The target is a STAS domain-containing protein from Actinomycetota, possibly a single domain of it: MAEKAAERPRRVDVGFAGGQTLTMRLTEDAFSGLRDALASDRSNRWHEVESEEDVVTIDLSQVIYVRRDQGEQRVGFHGA

The starting binder is a nanobody, numbered sequentially like the target: EVQLVESGGGLVQPGGSLRLSCAASGFTVSDSFMAWYRQAPGKGRELVAGIYSDGSTKYADSVKGRFTISRDNAKNTLYLQMNSLRPEDTAVYYCAAFVLVDPDTEFLRWYWGQGTLVTVSS

The two are predicted to dock like this:
């Protein structure tokens, strides 16, 4: 079931203006909440995100992108 | 590549109307949250109007009843109809989109156009 895959927190990268990044582990619900807030509420700056370890408050006006890794896509990749 | 190109700005008298256009390429306008922002000299950029993928809209209080956001999916273009313009509407207007760049990684990114100047004076 898709629900079982969404139970485990996944790595999410958040990129900010100025080049800073924040990496968190977020459940499906937490990621969906962040994604929806970014799509609808840049005029409301502050958004709480519950990560696996803590609650982080993000200034949405500074966010350029979000990305969630869905697992390694590097079959045949050899790390340096 | 994603591009947003605004047009339709200009000089207009108070009480007048303008229609801004934003031609989008590299994504489908109906798939993304899209918005118009504006920035007056010496001020921060503020939301004017947004349209969600499902077609629902939102507006800044200062423009409600005067401005209408819309899109034309066949032309892949976003519009802002601005009526009853006031001097305080003078600003550079920006088209913006929150685009799903890569569905495999759920990579979502904001893109911005270059802006189009609207001057309401007299």
């Amino acid at each position: 079931m898709a629900e079982k895959a969404a139970e485990r927190p996944r790595r999410v990268d958040v990129g900010f203006a100025g080049g800073q990044t924040l990496t968190m582990r977020l459940t499906e619900d937490a990621f969906s909440g962040l994604r929806d807030a970014l799509a609808s509420d840049r005029s409301n700056r502050w958004h709480e995100v519950e990560s696996e370890e803590d609650v982080v408050t993000i200034d949405l006006s500074q966010v350029i992108y979000v990305r969630r890794d869905q697992g390694e896509q590097r079959v045949g990749f050899h790390g340096a | 590549e994603v591009q947003l190109v605004e047009s339709g700005g200009g000089l207009v008298q108070p009480g007048g109307s303008l229609r801004l256009s934003c031609a989008a390429s590299g994504f489908t306008v109906s798939d993304s949250f899209m918005a118009w922002y504006r920035q007056a000299p010496g001020k921060g950029r503020e939301l004017v109007a947004g349209i969600y993928s499902d077609g629902s809209t939102k507006y800044a209080d200062s423009v409600k009843g005067r401005f209408t956001i819309s899109r034309d999916n066949a032309k892949n273009t976003l519009y802002l109809q601005m009526n009853s313009l006031r001097p305080e509407d003078t600003a550079v207007y920006y088209c913006a989109a929150f685009v799903l760049v890569d569905p495999d990684t759920e990579f979502l990114r904001w893109y911005w156009g270059q802006g189009t100047l609207v001057t309401v004076s007299s």

The site spans a helical stretch of the target (Phe31 to Ser40), the following loop and a strand (Ile64 to Arg68). The binder's CDR3 loop runs along the strand, where its Thr105, Leu108 and Trp110 make backbone hydrogen bonds with target Arg68, Val66 and Ile64, respectively. Binder Phe33, Tyr52 and Phe98 face the helix. All structures are computed, and every effect on binding is a judgment drawn from a structure prediction model's rating of the interface, not a measurement.

The first mutant has three CDR3 mutations: lysine in place of Phe98, arginine in place of Thr105 and leucine in place of Trp110. On the target, Phe98 contacts Leu38 and Ala39, Thr105 contacts Arg67, and Trp110 contacts Arg42. It is expected to be a far weaker binder than the start, which remains the running best. No reliable pose emerges. Added positive charge may suit this arginine-rich site poorly, but the three effects cannot be separated.

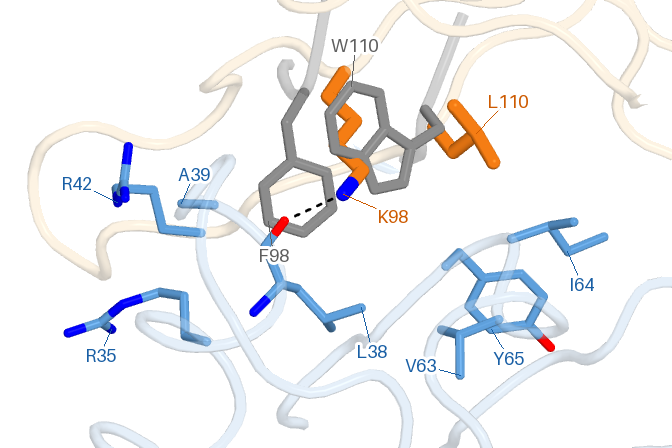
Lysine in place of Phe98 and leucine in place of Trp110, with old side chains gray, new ones orange and target residues, including Leu38 and Arg42, blue. Throughout, dashed lines are the polar contacts of just the one model drawn; only those that persist from model to model count as bonds in the text.

Next come isoleucine in place of Phe33, a CDR1 residue touching target Ala39, and isoleucine in place of Phe107, which lies against target Tyr65 and Arg67 from CDR3. A much weaker binder is expected, and its placement is uncertain. Both positions stay hydrophobic, so ring size or shape may matter at one or both.

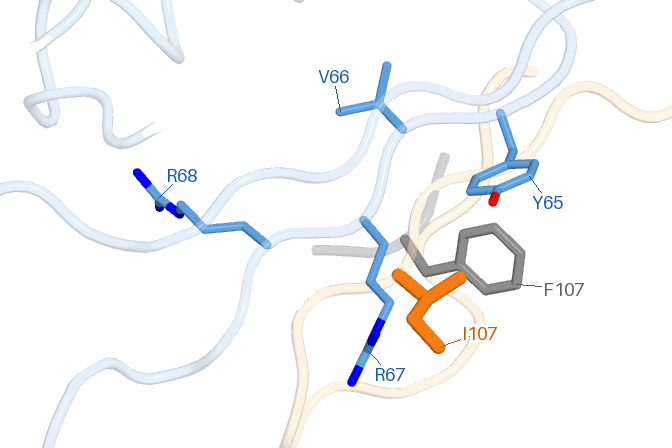
Isoleucine in place of Phe107, with target Tyr65 to Arg68.

Tyrosine in place of Phe98, beside target Leu38 and Ala39, is paired with arginine in place of Phe107, beside target Tyr65 and Arg67. This mutant is expected to be a far weaker binder, with no dependable contacts to inspect. The hydroxyl could be awkward on a nonpolar patch, or the arginine could be repelled by target Arg67.

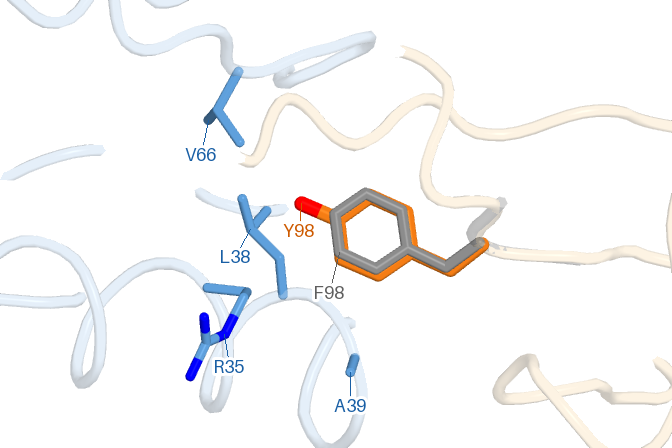
Tyrosine in place of Phe98, overlaid on the earlier pose, with target Leu38 and Ala39.

Glutamate in place of Asp104 lengthens a CDR3 side chain that only grazes target Gln70. Predicted binding is about the same, and the mutation is not kept. The glutamate makes no lasting target contact, which probably explains the indifference.

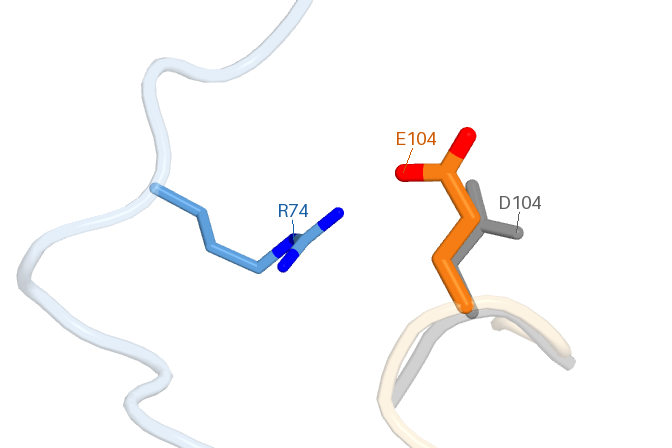
Glutamate in place of Asp104, with target Arg74.

Aspartate in place of Glu106 shortens a CDR3 residue that touches target Phe31 and forms a salt bridge with target Arg68. The mutant is expected to be a stronger binder and becomes the running best. Aspartate keeps the same contacts, so they do not explain the gain, though a shorter side chain may give up less freedom in forming the bridge.

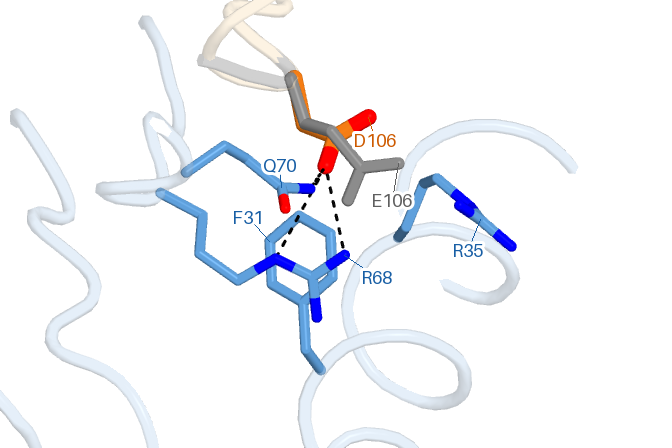
Aspartate in place of Glu106, with target Phe31 and Arg68.

With Asp106 carried forward, the next mutant has glutamate in place of Asp104, serine in place of Thr105 and glutamine in place of Phe107. The first old residue brushes target Gln70, the second meets Arg67 and Arg68, and the third meets Tyr65 and Arg67. The expectation is a much weaker binder, without a settled pose. Since glutamate at 104 is neutral in the starting design, suspicion falls on the lost methyl group at 105 or ring at 107.

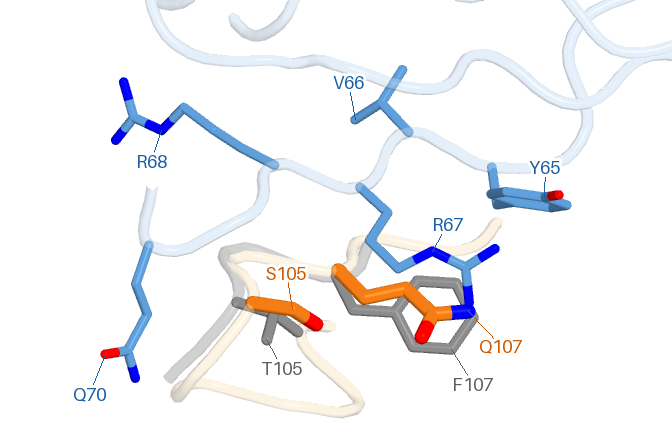
Serine in place of Thr105 and glutamine in place of Phe107, with target Tyr65, Arg67 and Arg68.

Proline in place of Phe33 and glutamate in place of Asp106 accompany isoleucine in place of Arg109 in CDR3. On the target, Phe33 touches Ala39, Asp106 pairs with Arg68, and Arg109 rests on Ile64 and Tyr65. This is expected to be a far weaker binder, and it cannot be placed reliably. It undoes the favorable mutation at 106, and proline may also distort CDR1.

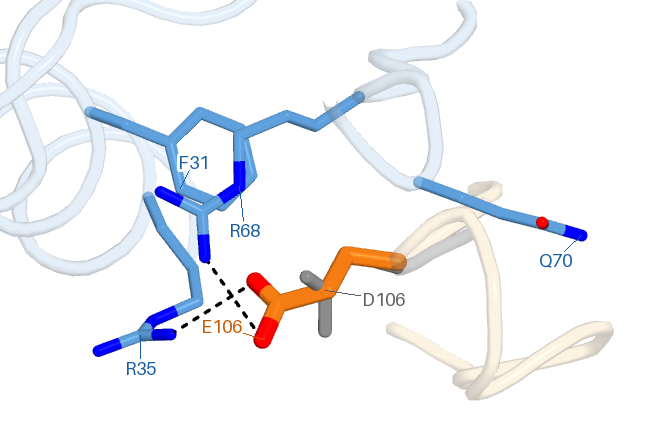
Glutamate in place of Asp106, with target Phe31 and Arg68.

Aspartate in place of Phe33 and methionine in place of Phe98 change two residues that together cover target Leu38 and Ala39. A far weaker binder is predicted, with no trustworthy pose. A charge and a flexible chain are plausibly poor substitutes for two rings on this nonpolar surface.

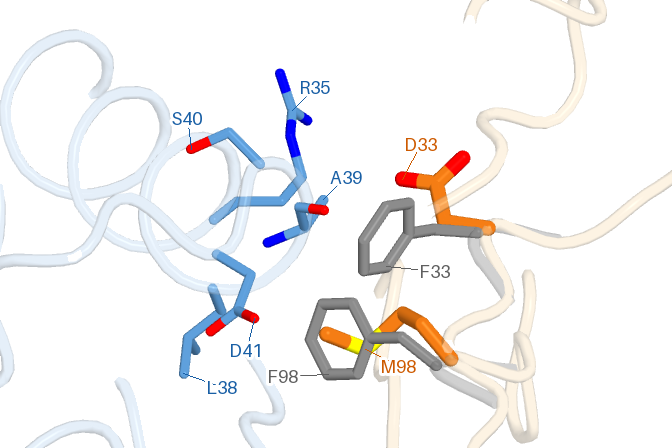
Aspartate in place of Phe33 and methionine in place of Phe98, overlaid on the earlier pose, with target Leu38 to Asp41.

Phenylalanine in place of Arg109 alters the side chain lying over target Ile64 and Tyr65. The mutant is expected to be a weaker binder. The ring reaches the same two residues, so the contacts leave the loss unexplained.

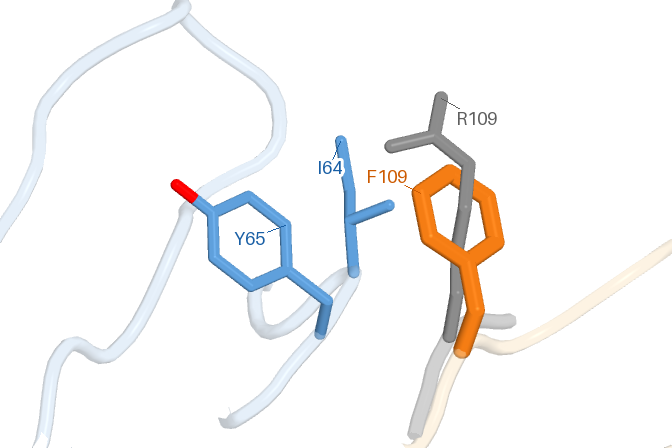
Phenylalanine in place of Arg109, with target Ile64 and Tyr65.

Another mutant combines lysine in place of Tyr52 in CDR2, asparagine in place of Asp104 and valine in place of Arg109. On the target, Tyr52 contacts Ser40, Asp104 skims Gln70, and Arg109 contacts Ile64 and Tyr65. It is expected to be a stronger binder, and all three mutations enter the running best. Lys52 and Asn104 hardly reach their partners, Val109 retains only target Tyr65, and binder Thr105 stops resting on target Arg67. These thinner contacts do not account for the gain. Valine's preference for extended backbone might help the strand pairing, but its effect is not isolated.

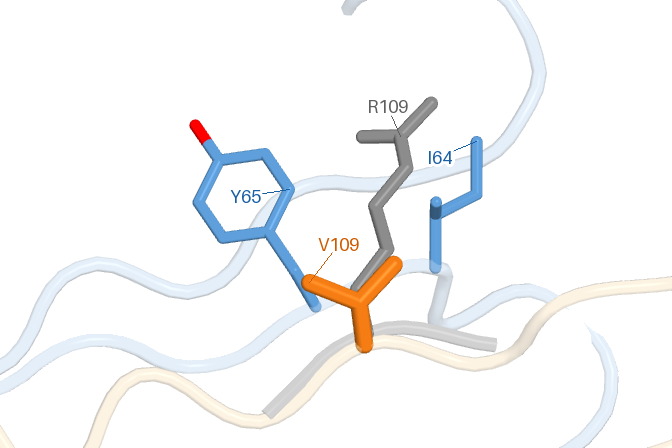
Valine in place of Arg109, with target Ile64 and Tyr65.

Isoleucine in place of Phe33, glycine in place of Phe98 and glutamate in place of Thr105 follow. The two rings now span target Leu38 to Ser40, while Thr105 bonds to the backbone of target Arg68. The result is expected to be a much weaker binder. Its pose is unresolved, but stripping both rings from the helix is a possible cause.

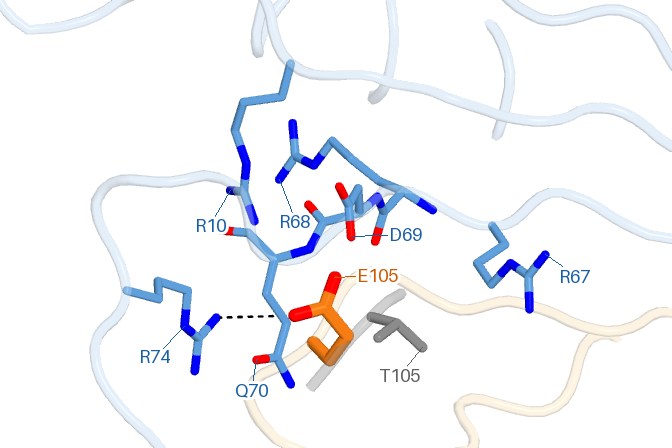
Glutamate in place of Thr105, with target Arg67, Arg68 and Gln70.

Leucine in place of Phe98 is a single mutation at the contact with target Leu38 and Ala39. A weaker binder is expected. Leucine still touches both residues, which suggests that the broader, flatter ring fits them better.

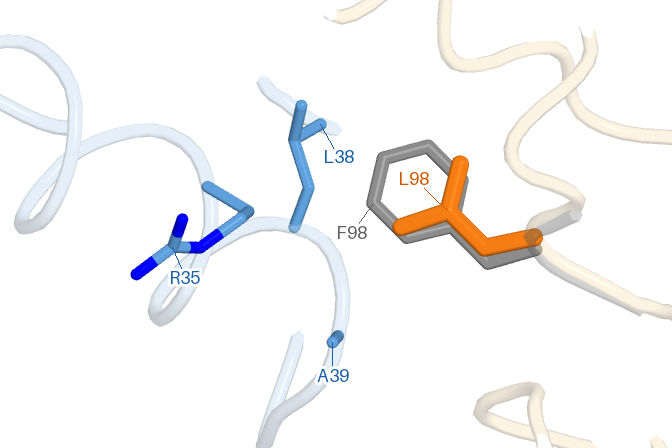
Leucine in place of Phe98, with target Arg35, Leu38 and Ala39.

Tyrosine in place of Phe33, against target Ala39 and Ser40, comes with valine in place of Phe98, against target Leu38 and Ala39. The pair is expected to make a weaker binder. Tyr33 preserves its position's contacts, whereas Val98 loses Ala39 and scarcely reaches Leu38. Valine may be too short, in line with the leucine result, although the tyrosine could contribute.

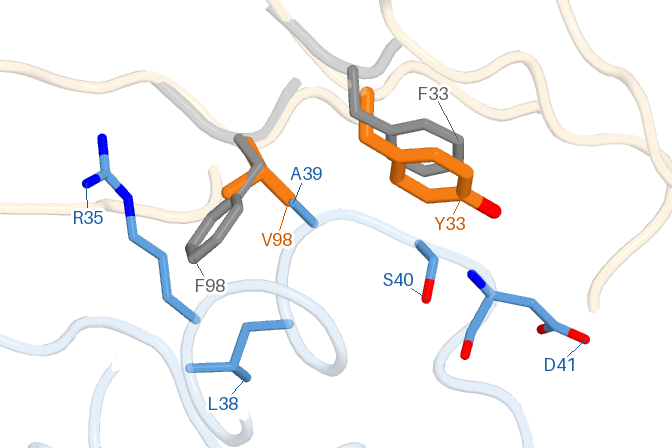
Tyrosine in place of Phe33 and valine in place of Phe98, with target Leu38, Ala39 and Ser40.

Valine in place of Phe98 next appears with histidine in place of Thr105 and proline in place of Asp106. Phe98 sits on the target helix, and the other two hold target Arg68 by backbone bond and salt bridge. This mutant is expected to be a far weaker binder and has no convincing pose. Proline cannot form the salt bridge and may bend the paired backbone, compounding any loss at 98.

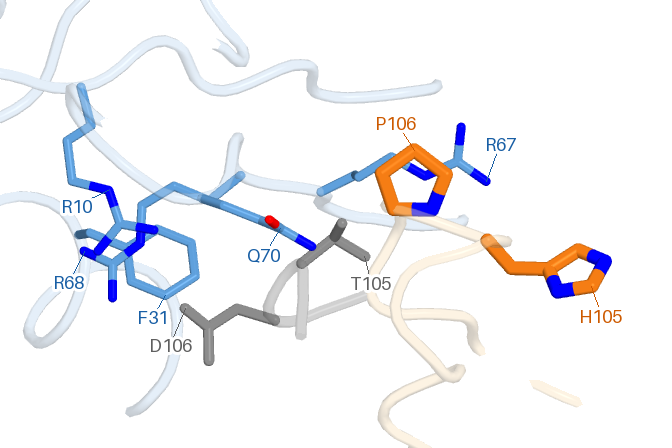
Histidine in place of Thr105 and proline in place of Asp106, overlaid on the earlier pose, with target Phe31, Arg67 and Arg68.

Glutamate in place of Asn104, which lightly touches target Gln70, joins tyrosine in place of Leu108, which lies against target Arg35 and Val66. The mutant is expected to be a stronger binder, and both mutations are carried forward. Tyr108 keeps those contacts and the backbone bond while also reaching target Phe31. Glu104 stays peripheral, and binder Thr105 regains target Arg67. The larger ring may fill space between helix and strand, though neither mutation is tested alone in this background.

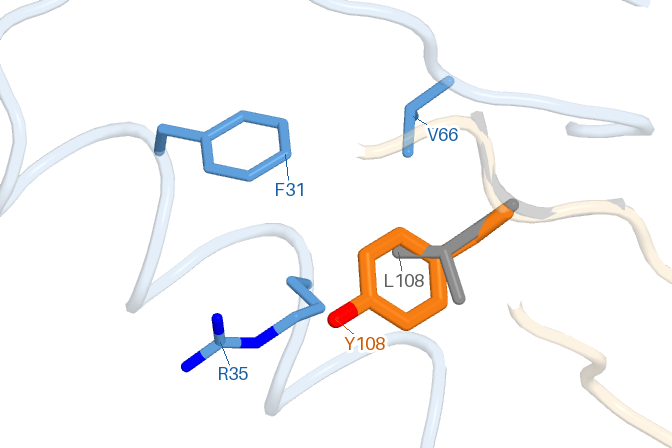
Tyrosine in place of Leu108, with target Phe31, Arg35 and Val66.

Leucine in place of Phe33, next to target Ala39 and Ser40, is combined with threonine in place of Asp106, next to target Phe31 and Arg68. A much weaker binder is expected, so the running best stands. No pose is dependable, but the missing ring, the missing charge opposite Arg68, or both could be responsible.

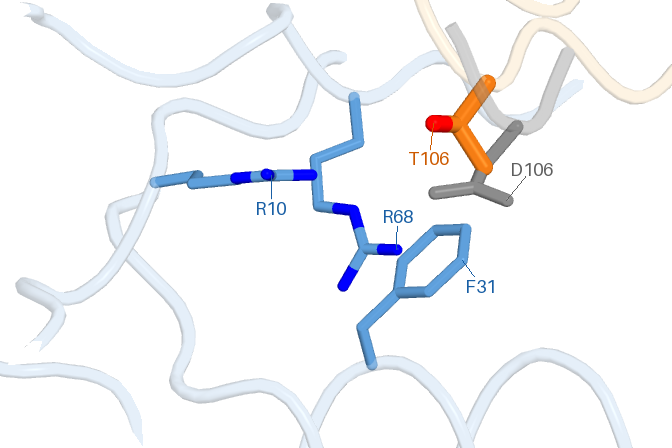
Threonine in place of Asp106, with target Arg10, Phe31 and Arg68.

The best design overall carries Lys52, Glu104, Asp106, Tyr108 and Val109: EVQLVESGGGLVQPGGSLRLSCAASGFTVSDSFMAWYRQAPGKGRELVAGIKSDGSTKYADSVKGRFTISRDNAKNTLYLQMNSLRPEDTAVYYCAAFVLVDPETDFYVWYWGQGTLVTVSS

It is expected to be a far stronger binder than the start, with moderate confidence in the modelled interface. In that model, binder Leu47 also touches target Asp41, and binder Lys58 forms a salt bridge with it.

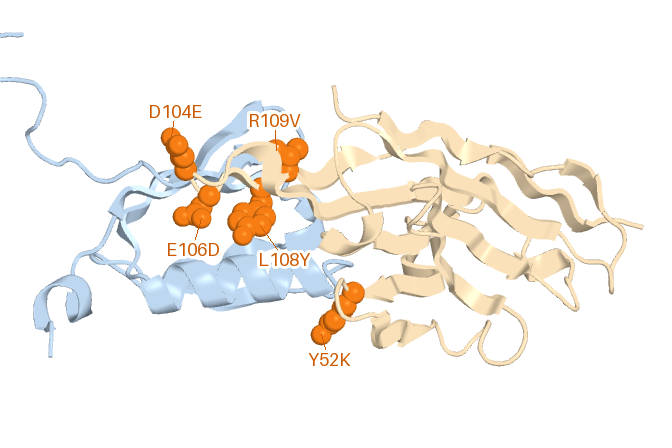
The final complex, with the target pale blue, the binder pale orange and side chains that differ from the start as orange spheres.

Against this target, the predictions favor a CDR3 that pairs with the target strand through the backbone of binder positions 105, 108 and 110. They prefer a short acid at 106, where aspartate outperforms glutamate opposite target Arg68. Aromatic rings supply much of the remaining interface: Phe33 and Phe98 on the helix around target Ala39, Phe107 against target Tyr65 and Arg67, Tyr108 among target Phe31, Arg35 and Val66, and Trp110 on target Arg42. Of these, only Phe98 is supported by a single mutation. Positions 52 and 104 accommodate polar side chains at the edge, and 109 accommodates valine.

The predictions disfavor a smaller side chain at 98 and phenylalanine at 109. Every mutant that removes the ring at 33, 107 or 110, or the acid at 106, is expected to be a far weaker binder. Each also carries other mutations, so the individual costs are unknown, but keeping those features is the cautious choice.